The target is the anaerobic ribonucleoside-triphosphate reductase from Parcubacteria group, possibly a single domain of it.

Target sequence: MKVLKRDGSQEEFDVEKLKISIVAAAKDAEVDSSQFAESVAQTVAQGFSGKDQIGFSEIRDAVLVELAKVAPTAVEAWKNHEKGVKGLLTQ

Starting binder sequence: SKEEEAKALLKALKKSLDEEIKKVFEKIIKVAEKILSDPAEFFEELFKYLAKILVFESFNADTLASIAVKILIKYAKENGKELKKEELIKAIKQ

Modelled complex:
Amino acid sequence: MKVLKRDGSQEEFDVEKLKISIVAAAKDAEVDSSQFAESVAQTVAQGFSGKDQIGFSEIRDAVLVELAKVAPTAVEAWKNHEKGVKGLLTQ
Amino acid sequence: SKEEEAKALLKALKKSLDEEIKKVFEKIIKVAEKILSDPAEFFEELFKYLAKILVFESFNADTLASIAVKILIKYAKENGKELKKEELIKAIKQ
Repeated sequence: MKVLKRDGSQEEFDVEKLKISIVAAAKDAEVDSSQFAESVAQTVAQGFSGKDQIGFSEIRDAVLVELAKVAPTAVEAWKNHEKGVKGLLTQ
Repeated sequence: SKEEEAKALLKALKKSLDEEIKKVFEKIIKVAEKILSDPAEFFEELFKYLAKILVFESFNADTLASIAVKILIKYAKENGKELKKEELIKAIKQ
């Protein structure tokens, strides 16, 4: 299964990258992710099972849905991170 | 410790990177440890930014170096050190 990135390139889907991203959002929200990071990542990955390609926005939306169930404060931290990353990439 | 925890997170992130990018990543860690007396906050901030980029953006060794250098300059300045971007990029890519 391929992920269509923001710049139009494609990359093989990697559930470990997704898990790491969830850990980062939880850490920013000061929430221990050891109890949910793997299960959230696997649940999102299973939700896309059987597809040939997915967009980065579909992954983001699915992660936000699952995070809201276990760690609502991580959802807000995830959303706030996108602004900071965009600033770094534009310089 | 806080530094060790942040390094462990960066190490986990490194496993998801291509081999060419891993070499630059390792150099970034070594340079930060040499320049900063307490690199824990640098490691944590780098982890947070890279972790979100891995899922949504394509990036290469040059992009990684650019991001790391911008963050490194910030923390070096807080340690009373004025470092130039070009010098840090050279150190990381050697």

Every structure here is a computed model, and every verdict on binding comes from a predicted score for the interface, not from a laboratory measurement.

The first variant is V55L, in the loop that follows the binder's helix 3. In the starting design, V55 rests against the target's L18, and its backbone hydrogen-bonds to the target's K5. After V55L, the binder is predicted to hold on to the target about as tightly as the starting design does. L55 keeps both contacts, and nearby the binder's F56 now reaches the target's I59. Swapping one nonpolar side chain for a slightly larger one probably changes too little to matter. The mutation is not carried forward.

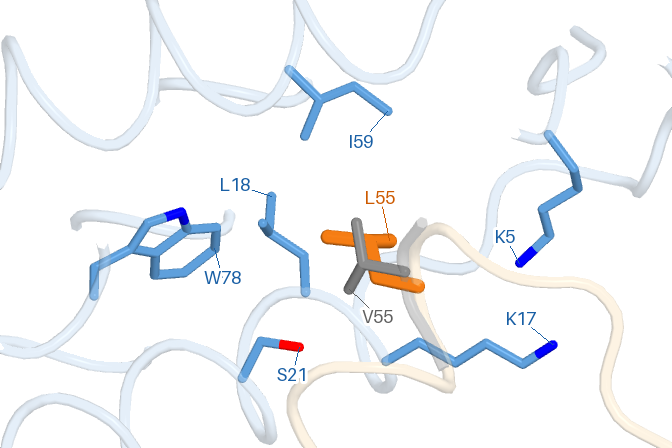
V55L, with the old side chain in gray, the new one in orange and the target's K5, K17, L18, S21, I59 and W78 in blue. Dashes in these pictures mark polar contacts in a single prediction; a bond that most other predictions lack is treated as absent in the text.

The next variant is K52M/E57Q. K52, on helix 3, lies against the target's W78 and H81; E57, in the loop, forms a salt bridge with the target's R6 and also touches L89. Together, K52M/E57Q probably makes no difference to binding, so the working design stays as it was. M52 spreads over W78, H81, E82 and V85, while Q57 only grazes K5, R6 and L89. Extra nonpolar contact at 52 may be offsetting the lost charge pairing at 57, but the pair cannot show this.

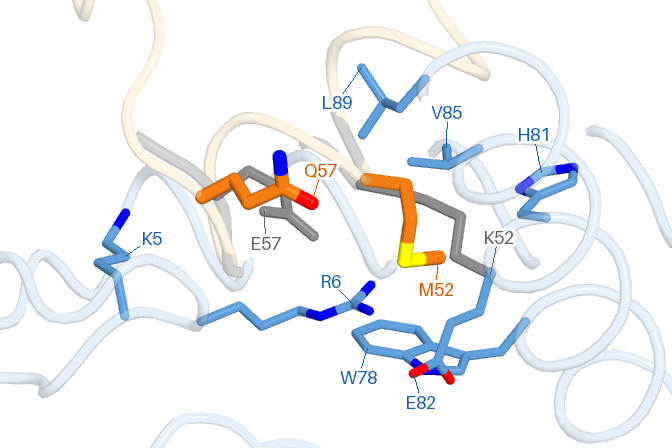
K52M/E57Q, with the target's K5, R6, W78, H81, E82, V85 and L89.

L9F changes a residue on helix 1. L9 sits against the target's K27, where a leucine can cover the nonpolar part of the lysine side chain. When L9F was modeled, the complex with the target was destabilized, according to the prediction, and L9 is kept. The model does not place F9 reliably, so there are no new contacts to read. The bulkier aromatic ring may simply fit less well here.

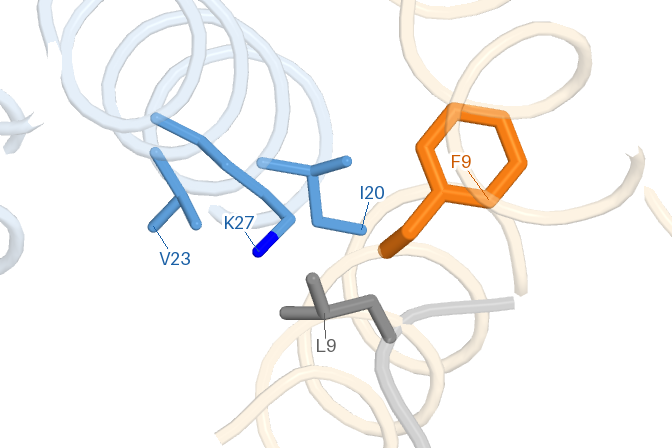
L9F laid onto the earlier design's pose, with the target's I20, V23 and K27.

S16L is also on helix 1, further along. S16 is a small polar residue touching the target's K17. With S16L, the binder appears, by prediction, to bind the target more tightly, and L16 becomes part of the working design. The new side chain rests against E16, K17 and I20 of the target. The likely reason is size and polarity: leucine offers a larger nonpolar surface to I20 and to the carbon chain of K17 than serine can.

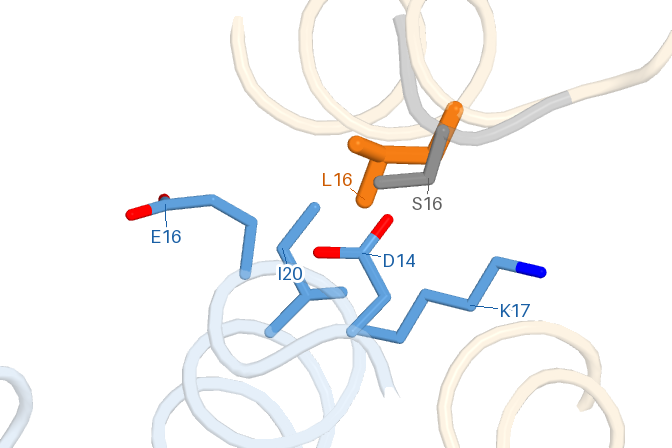
S16L, with the target's D14, E16, K17 and I20.

K52R/I67Q returns to helix 3 and adds a change on helix 4. In the current model K52 lies against the target's A25, W78 and H81, while I67 only brushes L88 and L89. After K52R/I67Q, the binder is predicted to hold on to the target about as tightly as the working design does, and neither mutation is kept. R52 hydrogen-bonds to H81 and also touches V85; Q67 grazes L88 alone. Elsewhere, the binder's Y49 loses V85, F56 loses R60 and K70 loses its packing against L88. Arginine keeps the positive charge of lysine, which may help explain the small net effect.

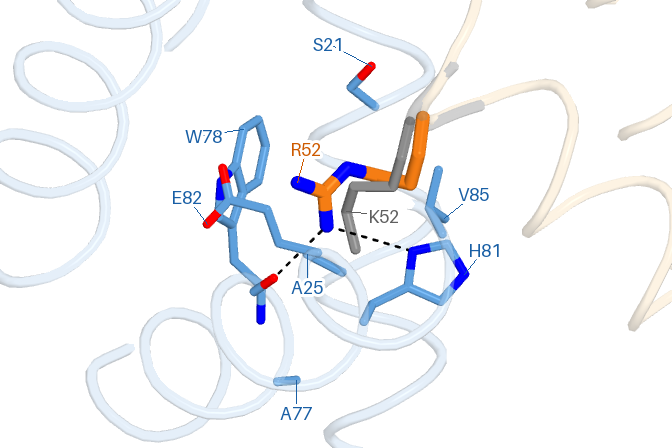
K52R, with the target's S21, A25, A77, W78, H81, E82 and V85.

F47L sits in the middle of helix 3. F47 fills a nonpolar patch made by the target's I20, V23 and A24. F47L probably impairs binding, on the model's estimate, so F47 stays. L47 reaches only A24. The surroundings shift too: the binder's L9 trades K27 for V23, E44 gains a salt bridge with K27, and L16 loses I20. The smaller side chain probably leaves part of the patch uncovered, and the new salt bridge does not make up for it.

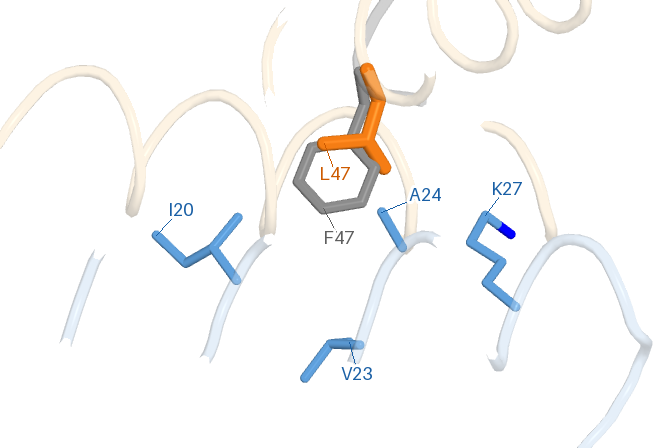
F47L, with the target's I20, V23, A24 and K27.

E5Q/F47V tries a still smaller residue at 47 along with a change near the start of helix 1. E5 forms a salt bridge with the target's K27, and F47 covers I20, V23 and A24. When E5Q/F47V was modeled, the complex with the target was destabilized, again as a prediction, and the working design is unchanged. Q5 hardly meets K27, and V47 just grazes A24. The binder's E44 picks up a salt bridge with K27, L9 moves from K27 to V23, A12 reaches I20, and L54 loses K17. Glutamine has no charge to pair with lysine and valine is much smaller than phenylalanine, so either mutation could contribute.

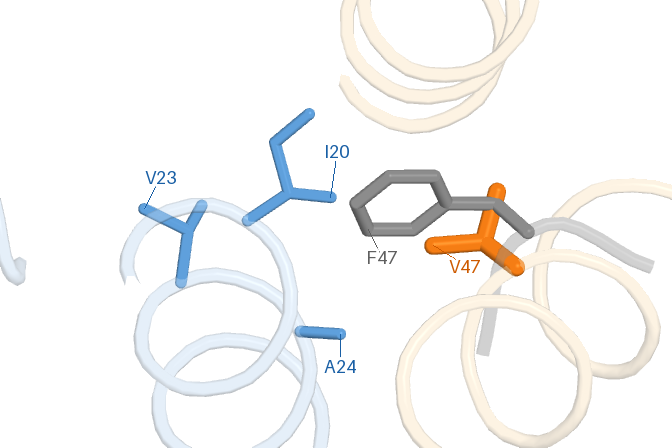
F47V, with the target's I20, V23 and A24.

A51G/V55M combines a helix 3 residue with the loop position seen in the first variant. A51 touches the target's I20, and its backbone hydrogen-bonds to S21; V55 lies against K17 and L18, with its backbone bonded to K5. With A51G/V55M, the binder appears, by prediction, to bind the target more tightly, and both mutations are carried forward. G51 keeps the backbone bond to S21 but gives up I20. M55 keeps its earlier contacts and adds the target's F13. Nearby, E44 gains a salt bridge with K27 and L54 gains I20, while L16 loses I20, Y49 loses V85 and F56 loses R60. Methionine's longer nonpolar side chain may account for the added reach, though the shares of the two mutations remain unknown.

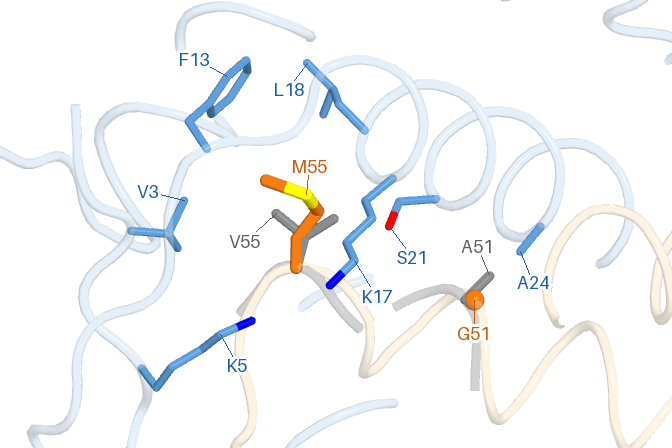
A51G/V55M, with the target's V3, K5, F13, K17, L18, S21 and A24.

K52N/F56S changes helix 3 and the loop together. K52 now forms a salt bridge with the target's D28 and touches H81 and V85. The binder's F56 lies against the target's own F56 and I59, and its backbone pairs with that of R6. After K52N/F56S, the binder is predicted to hold on to the target more tightly than the working design does, and both mutations are adopted. N52 hydrogen-bonds to the backbone of W78 and touches H81 and E82; S56 only skims the target's F56. The binder's Y49 gains H81 and G84, and K48 gains H81, but the backbone bonds from L54 and M55 to K5 disappear, as does E57's contact with L89. Asparagine's polar side chain suits an exposed backbone group, but the gain cannot be assigned to it alone.

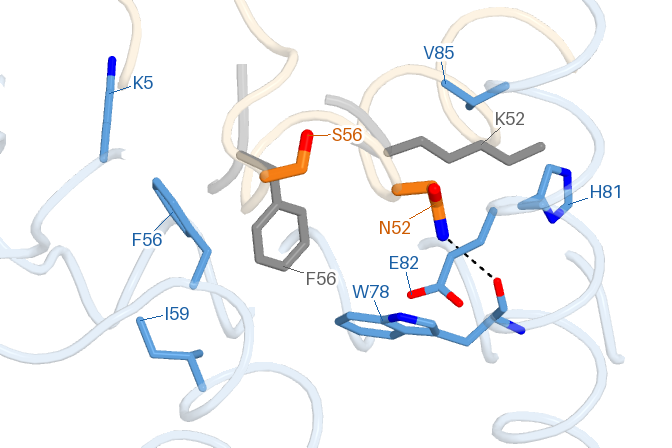
K52N/F56S, with the target's K5, F56, I59, W78, H81, E82 and V85.

A12Q/N52R pairs helix 1 with helix 3. A12 only grazes the target's I20, while N52 holds the backbone of W78 and lies against H81 and E82. A12Q/N52R probably impairs binding severely, so neither mutation is kept. Q12 still just brushes I20. R52 hydrogen-bonds to H81 and to the backbone of A24, and packs against W78 and H81. The binder's K48 loses H81 and E57 loses K5. R52's new bonds give no obvious reason for so large a predicted drop, and the cause stays open.

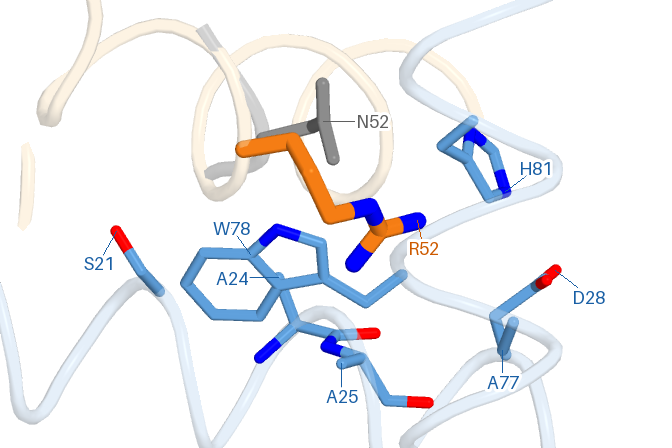
N52R, with the target's S21, A24, A25, D28, A77, W78 and H81.

E5Q/E57Y replaces two acidic residues. E5 pairs with the target's K27; E57 forms a salt bridge with R6, hydrogen-bonds to its backbone, and touches K5 and F56. When E5Q/E57Y was modeled, the complex with the target was strongly destabilized in the prediction, and both glutamates stay. Neither new side chain is placed reliably. Both mutations remove a negative charge that faces a basic target residue, which is a plausible cause, though their effects cannot be separated.

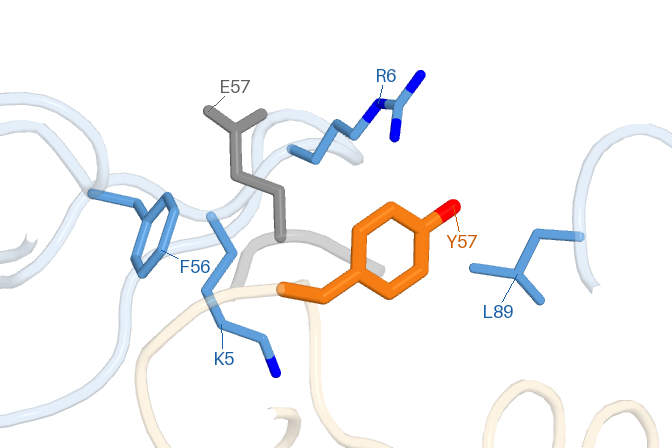
E57Y, with the target's K5, R6, F56 and L89.

N52R/L64Y tests arginine at 52 again, now beside a change on helix 4. N52 has the contacts already described, and L64 makes no lasting contact with the target. With N52R/L64Y, the binder appears, by prediction, to bind the target far less tightly, and the working design is retained. R52 forms a salt bridge with D28, hydrogen-bonds to H81 and to the backbone of A77, and packs against S21, A24, A25, D28 and H81. Y64 still does not engage the target. Y49 gains a backbone bond to H81, but K48 loses both D28 and H81, and L13 loses I20. Perhaps R52 competes with K48 for the single negative charge of D28.

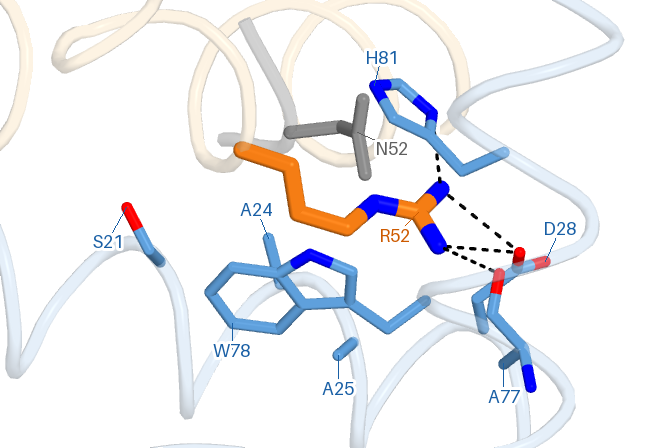
N52R in the N52R/L64Y variant, with the target's S21, A24, A25, D28, A77, W78 and H81.

L9W/N52L puts a large aromatic residue on helix 1 and a nonpolar one at 52. L9 lies against K27, and N52 again holds the backbone of W78 and touches H81 and E82. After L9W/N52L, the binder is predicted to hold on to the target more loosely than the working design does, and both mutations are dropped. W9 spreads over I20, V23 and K27, while L52 touches W78 and H81. New backbone bonds link K48 to H81, L54 to K5 and S56 to R6, but E44 no longer packs against K27, and E57 loses K5 and the backbone of R6. Leucine cannot replace asparagine's side-chain hydrogen bond, which may be part of the cost.

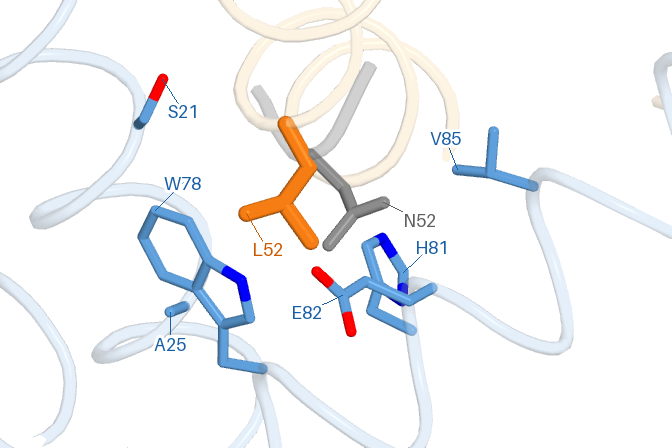
N52L, with the target's S21, A25, W78, H81, E82 and V85.

K48E/E57R reverses two charges. K48, on helix 3, pairs with the target's D28 and touches K27 and H81; E57 pairs with R6. K48E/E57R probably impairs binding severely, and the original charges remain. Neither replacement has a dependable position in the model. The likely problem is repulsion, since E48 would face the acidic D28, and R57 the basic R6 and K5.

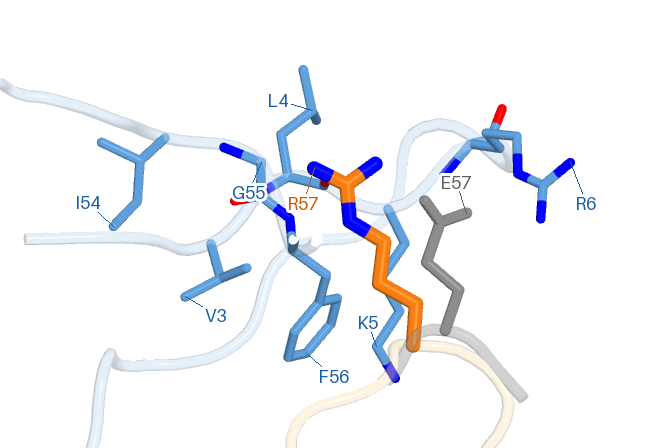
E57R laid onto the earlier design's pose, with the target's V3, L4, K5, R6, I54, G55 and F56.

L54Y/M55G alters the end of helix 3 and the start of the loop. L54 lies against the target's K17 and I20, and M55 covers F13, K17, L18, F56 and I59. When L54Y/M55G was modeled, the complex with the target was strongly destabilized in the prediction, so L54 and M55 stay. The new residues cannot be located with confidence. Glycine has no side chain to cover the nonpolar surface that M55 occupies, a probable part of the loss; the effect of Y54 is unclear.

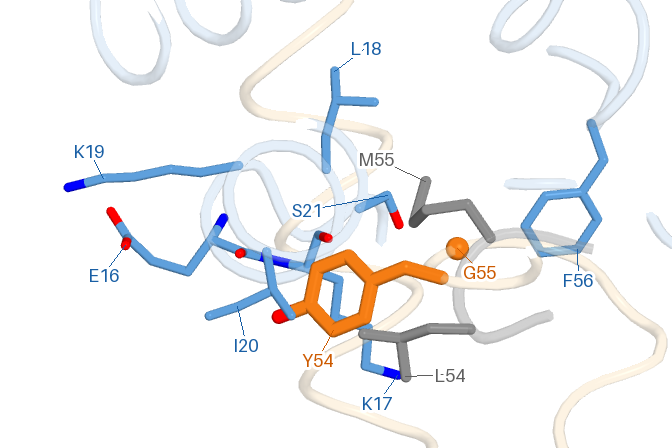
L54Y/M55G laid onto the earlier design's pose, with the target's E16, K17, L18, K19, I20, S21 and F56.

E5R/L16F changes helix 1 twice. E5 pairs with K27, and L16 lies against E16 and K17. With E5R/L16F, the binder appears, by prediction, to bind the target far less tightly, and neither mutation is accepted. R5 finds no lasting contact, whereas F16 touches E16, K17 and I20. N52 gains V85 but loses the backbone of W78; L54 and S56 gain backbone bonds to K5 and R6, while L54 loses I20 and E57 loses K5. Placing a positive charge at 5, near the positive K27, is a plausible cause.

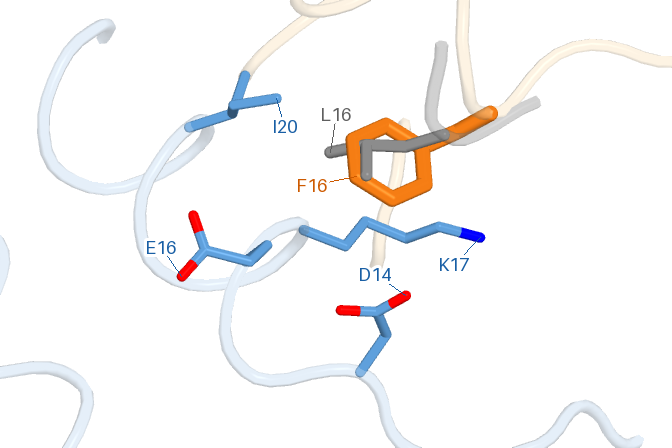
L16F, with the target's D14, E16, K17 and I20.

The best design overall is the working design from K52N/F56S. It carries S16L, A51G, K52N, V55M and F56S, and is predicted to bind far more tightly than the starting design.

Final binder sequence: SKEEEAKALLKALKKLLDEEIKKVFEKIIKVAEKILSDPAEFFEELFKYLGNILMSESFNADTLASIAVKILIKYAKENGKELKKEELIKAIKQ

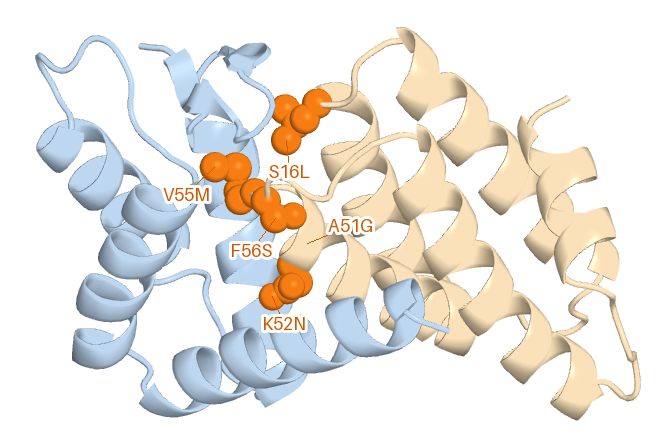
The whole final complex, with the target in pale blue, the binder in pale orange and the side chains that differ from the start as orange spheres.

What the predictions favor is a nonpolar core framed by matched charges. At the core, position 47 wants a large phenylalanine against I20, V23 and A24, since leucine alone looked worse. Leucine suits position 9, where phenylalanine alone looked worse, and position 16, where it improved on serine. Methionine at 55 and leucine at 54 cover neighboring nonpolar surface, though each was tested only alongside another mutation, apart from the neutral V55L.

Around this core, the predictions favor acidic residues at 5 and 57, facing K27 and R6, and a basic one at 48, facing D28. Losing or reversing these charges usually accompanied a worse result, but E57Q with K52M was neutral, and none of these changes was tested alone. Position 52 depends on its context: methionine and arginine were neutral in place of lysine, whereas arginine and leucine appeared in poorer variants once asparagine was there. Glycine at 51 and serine at 56 are compatible with the best design, but their own contributions are unknown.

The main things to avoid are shrinking F47, putting like charges together, and judging a mutation by its new contacts alone: R52 and F16 both gained contacts in variants predicted to bind far worse.